Side-chain chemistry of a minibinder against glycine cleavage system H protein

A surface that mixes exposed hydrophobic groups with acidic side chains poses a chemical problem: a binder has to cover the greasy parts without leaving nearby charges cut off from water and unpaired. The target here, bacterial glycine cleavage system H protein, presented such a surface. None of the binders was ever made or assayed, so all structures and outcomes are computed predictions.

Target sequence: MKYTKEHEWLRVEGDLVVVGITEHAATQLGDVVFIELPEIETVVAEGDEVAVIESVKAASDISAPMDGEIVAVNEKLVDKPGLVNDDPMAAWFFKMKVDDLSVLDDFMDEDEYQDLIG

Starting minibinder, 83 residues: SREEERIAREFLAAVRELPGKSPELRRLLAEAEAIPLDDPGATQLMYDFFGVVNREYPRPSKEFKAKGAAARKAVREAAQRRQ

At the start, binder helix 3 laid Tyr47 against target Val33, and Phe50 and Asn54 against target Phe34. Binder Arg59 reached from a loop to target Glu39, while helix 4 brought Arg72, Arg76 and Gln80 to the target stretch from Glu54 to Ala58. Each trial was built on and compared with the best design so far, called the reference.

Trial 1, R72S, ranked far lower than the reference. Binder Arg72 had rested on target Phe34 and formed a salt bridge with target Glu54. The variant could not be placed reliably on the target, but serine was probably too short for the first job and lacked the charge for the second.

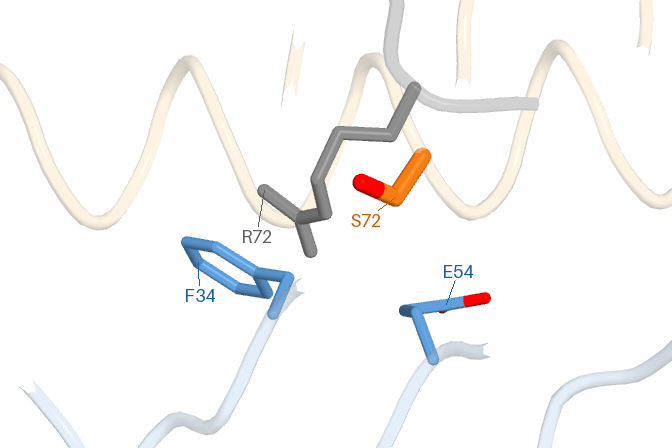
R72S, with the old side chain in gray, the new one in orange, and target Phe34 and Glu54 in blue. The close-ups each come from a single predicted structure, whose polar contacts are dashed; the text follows the consensus of the predictions, so the two can differ.

Trial 2, F50M/R55V, was expected to hurt. On helix 3, binder Phe50 had packed against target Phe34, while binder Arg55 had grazed target Val78 and Asp79. The new arrangement was uncertain. Losing a ring-to-ring contact was a plausible cost, but neither change was tried alone.

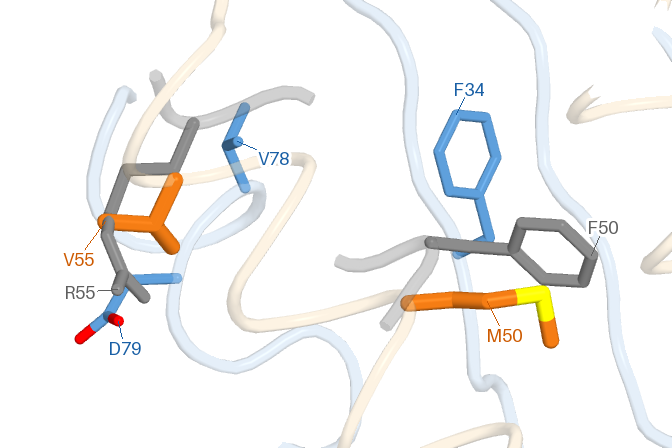
F50M/R55V with target Phe34, Val78 and Asp79.

In trial 3, Y47F was predicted to be harmless, though no better. Binder Phe47 kept the contact with target Val33 and added Phe34; binder Thr43 also met target Val56, and binder Asn54 met target Val78. The hydroxyl appeared dispensable, and the extra contacts brought no evident gain, so the reference kept tyrosine.

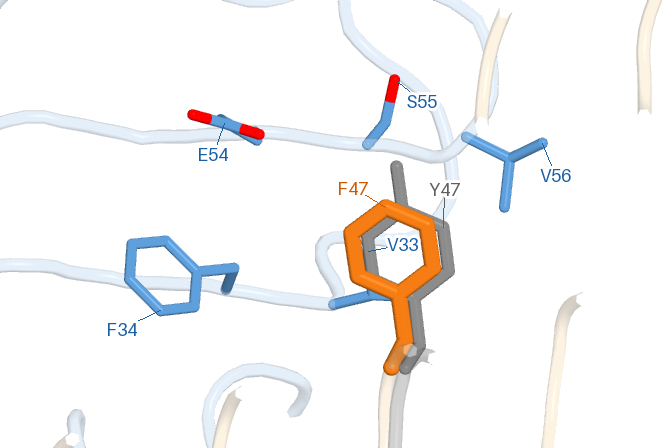
Y47F with target Val33, Phe34 and Val56.

Trial 4, I7T, scored level with the reference and was not kept. Neither isoleucine nor threonine at this position in binder helix 1 made lasting contact with the target, which probably explained the indifference.

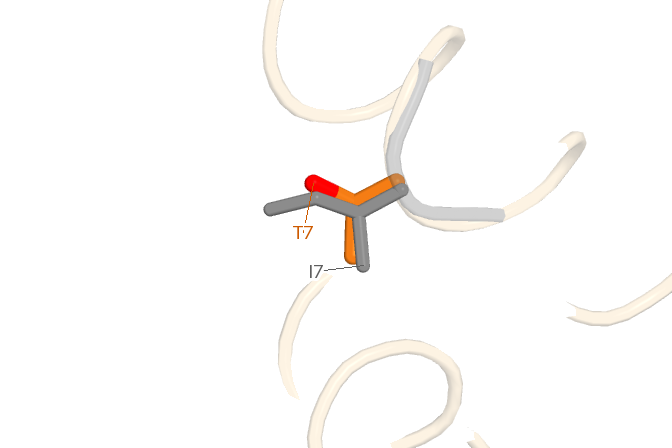
I7T, with no target residue near enough to draw.

N54V, in trial 5, left predicted affinity about the same. Binder Asn54 had touched target Phe34 and hydrogen-bonded to the backbone of target Ile35. Valine kept only the packing, suggesting that the hydrogen bond was worth little or that a more hydrophobic contact made up for it. Asparagine stayed.

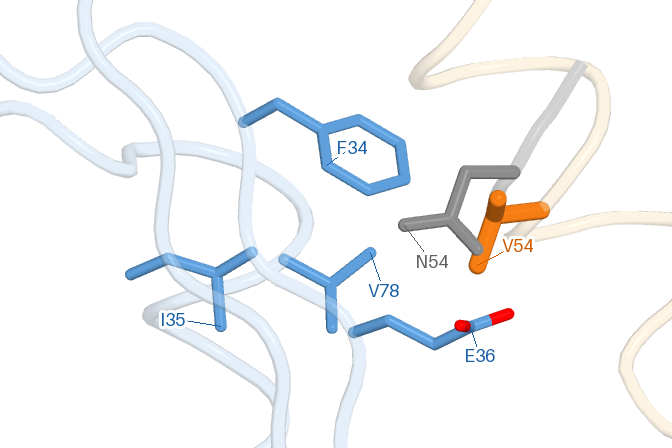
N54V beside target Phe34, Ile35, Glu36 and Val78.

Trial 6, R72V, scored far below the reference. Binder Arg72 had engaged target Phe34 and Glu54, and no dependable complex emerged without it. A short hydrophobic side chain apparently replaced its reach and charge no better than a short polar one.

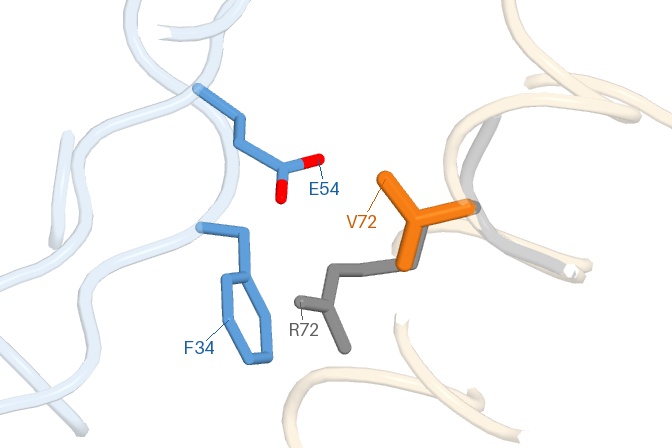
R72V laid onto the earlier design's pose, with target Phe34 and Glu54.

With N54R in trial 7, predicted affinity was lower. The variant's position was unresolved, leaving the fate of the contacts with target Phe34 and Ile35 unknown. Since asparagine and valine both fitted, this binder position may have been unsuited to a long, charged side chain.

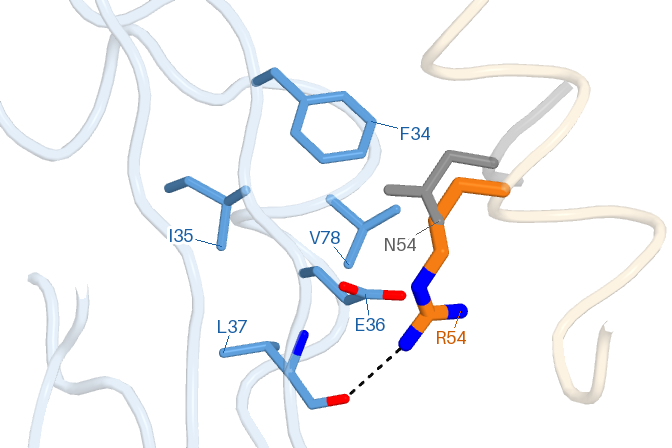
N54R near target Phe34, Ile35, Glu36 and Leu37.

Trial 8, Y47V, was predicted to be harmful. The ring of binder Tyr47 had covered target Val33, and the valine variant found no clear fit. Given that phenylalanine was tolerated, hydrophobicity alone seemed insufficient here without the size of a ring.

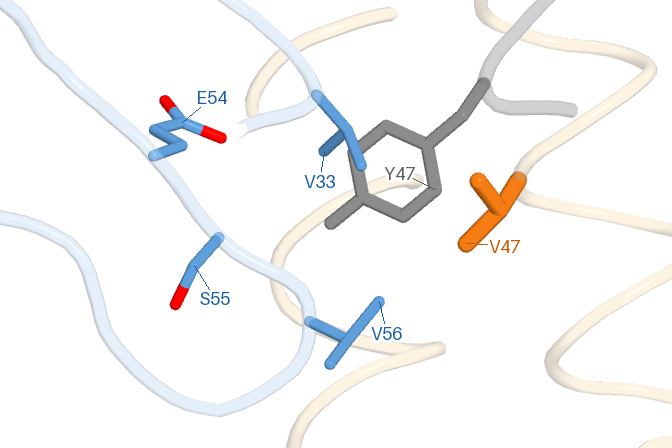
Y47V with target Val33, Glu54, Ser55 and Val56.

Trial 9, R59Y, ranked higher and became the reference. Binder Tyr59 lay against target Glu39, as arginine had. Elsewhere, binder Asn54 picked up target Val78, and binder Arg76 picked up target Lys57. Arginine might look the natural partner for glutamate, but it had formed no salt bridge here, and a stiffer ring may have offered a better packing surface.

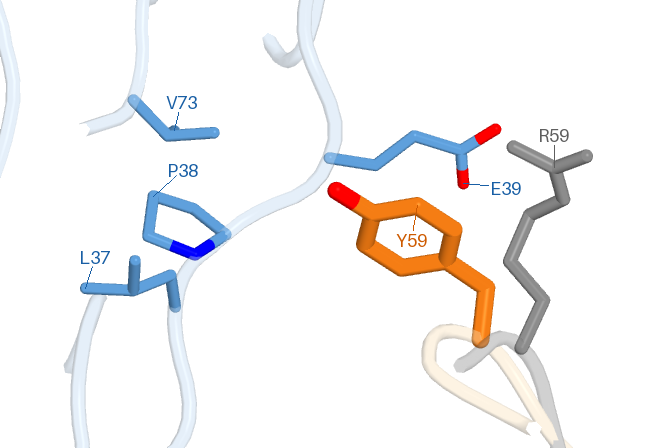
R59Y beside target Leu37, Pro38 and Glu39.

In trial 10, R72H was expected to hurt greatly. No trustworthy geometry replaced the contacts of binder Arg72 with target Phe34 and Glu54. Histidine offers a ring, but being shorter and mostly uncharged at neutral pH, it probably could not maintain the salt bridge.

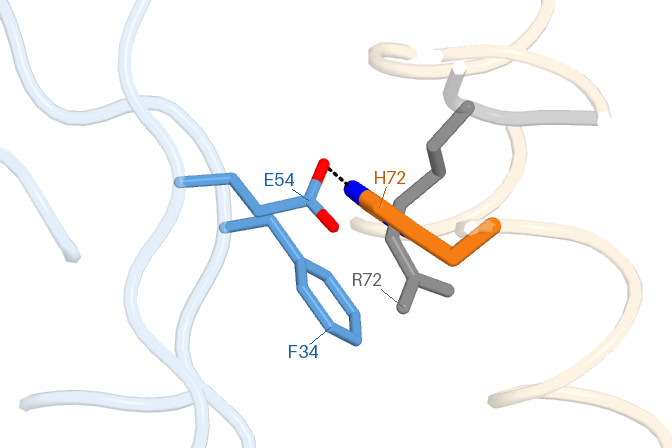
R72H with target Phe34 and Glu54.

R76L, in trial 11, gave far lower predicted affinity. Binder Arg76, one helical turn from Arg72, had also paired with target Glu54 while lying along target Val56, Lys57 and Ala58. The leucine variant had no settled placement. Leucine retains hydrocarbon bulk, so lost charge and reach were the likely causes.

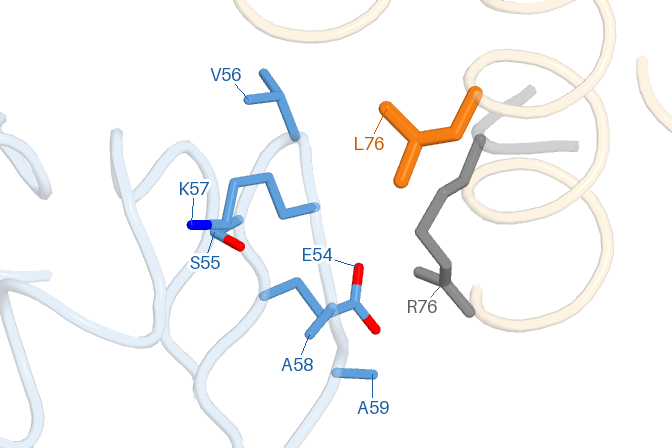
R76L along the target stretch from Glu54 to Ala59.

Trial 12, R72P/R76K, ranked far lower. Both binder partners of target Glu54 were replaced, and the resulting contacts could not be established. Proline removes a charge and can distort a helix, while lysine keeps the charge without arginine's flat hydrogen-bonding group. Their effects could not be separated.

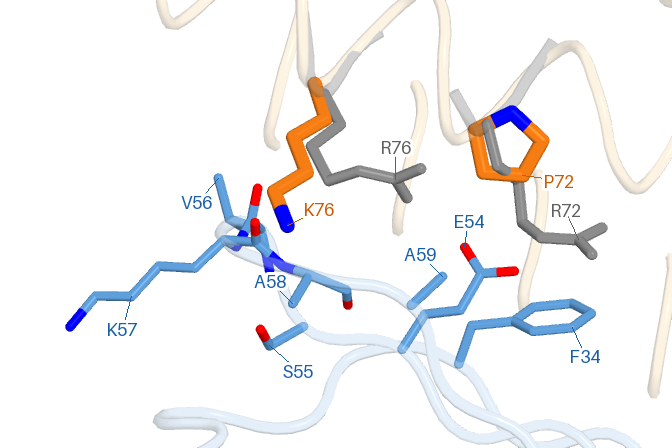
R72P/R76K laid onto the earlier design's pose, with target Phe34 and Glu54 to Ala59.

Y47G was predicted to be very harmful in trial 13. It removed the binder ring that had covered target Val33, and the complex became ill defined. Glycine offers even less packing than valine and may also have loosened helix 3.

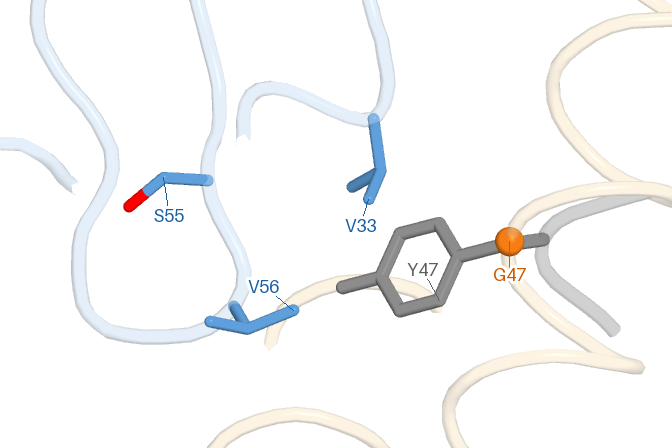
Y47G with target Val33, Ser55 and Val56.

Trial 14, Q44M/Y47F, scored above the reference, and both changes were carried forward. On helix 3, binder Gln44 had made no persistent contact, whereas methionine brushed target Val33 and Val56. Binder Phe47 again spanned target Val33 and Phe34, and binder Thr43 met target Val56. Because Y47F alone had been neutral in an earlier reference, methionine may have extended the hydrophobic patch usefully, but it was never tried by itself.

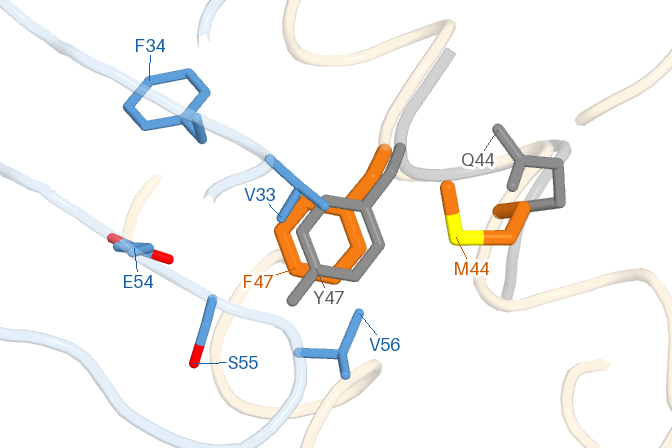
Q44M/Y47F with target Val33, Phe34 and Val56.

Trial 15, Y57F, ranked about the same and was not adopted. Neither ring at this binder loop position engaged the target consistently, so the hydroxyl presumably had no role at the interface.

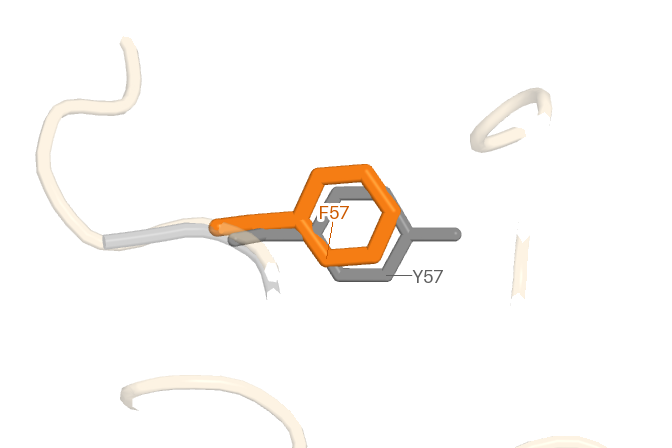
Y57F, with no target residue close enough to show.

In trial 16, G51V was expected to help, and it entered the reference. Binder Gly51, on helix 3, had only skimmed target Phe34 and Val78. Valine packed against target Asp79 and Pro81, although binder Arg76 lost its contact with target Lys57. The added side chain probably filled space that glycine had left empty.

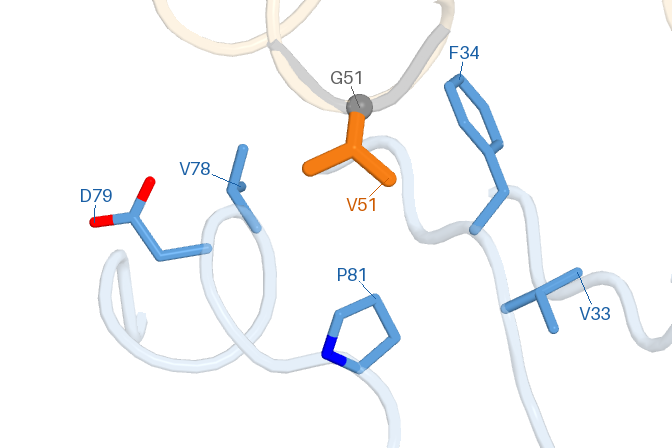
G51V among target Phe34, Val78, Asp79 and Pro81.

Trial 17, F47Y/Y59K, scored far below the reference. Binder Tyr47 retained target Val33 and Phe34 and added Val56, while binder Lys59 hardly reached target Glu39, where tyrosine had packed. The earlier equivalence of the two rings at position 47 cast suspicion on lysine, but the changes were not separated here, and the contacts did not explain so large a drop.

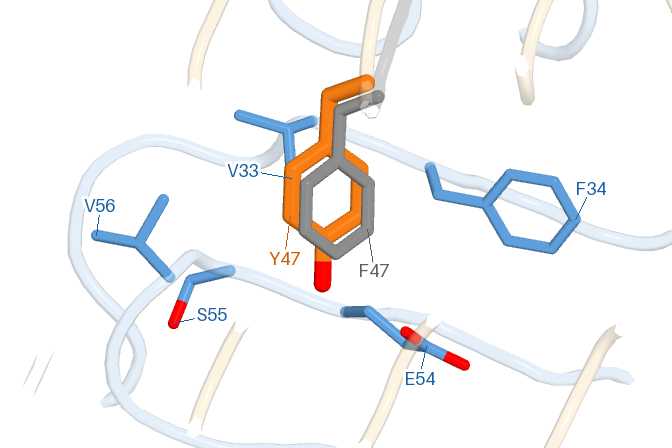
F47Y with target Val33, Phe34 and Val56.

For R72G, in trial 18, predicted affinity was far lower. Glycine left the binder no side chain here to meet target Phe34 or Glu54, and no convincing placement was found. As with serine, valine and histidine, the missing length and positive charge were the probable reason.

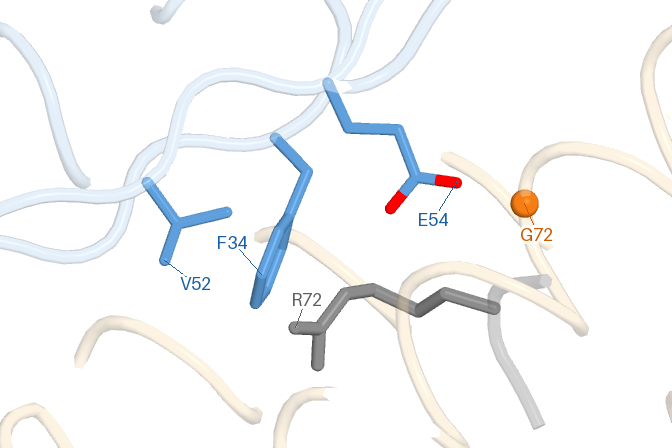
R72G with target Phe34, Val52 and Glu54.

The best design overall carried Q44M/Y47F/G51V/R59Y and ranked far higher than the start. Its confidently predicted interface also included a salt bridge from binder Arg55 to target Asp79 and a hydrogen bond from binder Gln80 to the backbone of target Lys57.

Final sequence: SREEERIAREFLAAVRELPGKSPELRRLLAEAEAIPLDDPGATMLMFDFFVVVNREYPYPSKEFKAKGAAARKAVREAAQRRQ

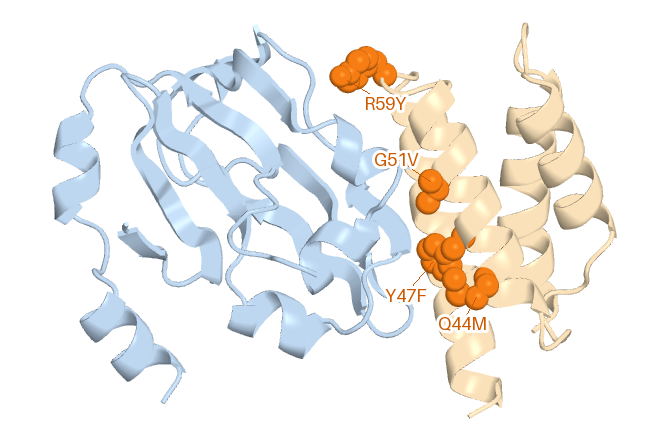
The whole final complex, with the target in pale blue, the binder in pale orange and the side chains that differ from the start as orange spheres.

The predictions favored a binder with arginines at positions 72 and 76, both paired with target Glu54, next to an aromatic ring at 47 over target Val33 and Phe34. Binder Phe50 belonged to the same patch, though its importance was not separated from that of Arg55. Around this core, they favored valine at binder position 51 against target Asp79 and Pro81, tyrosine at 59 against target Glu39, and methionine at 44 in company with Phe47. Binder position 54 accepted a compact side chain, polar or hydrophobic. The changes to avoid, by these predictions, were replacing Arg72 or Arg76 with shorter neutral residues, trading the ring at 47 for a small side chain, putting arginine at 54 and, less certainly, putting lysine at 59.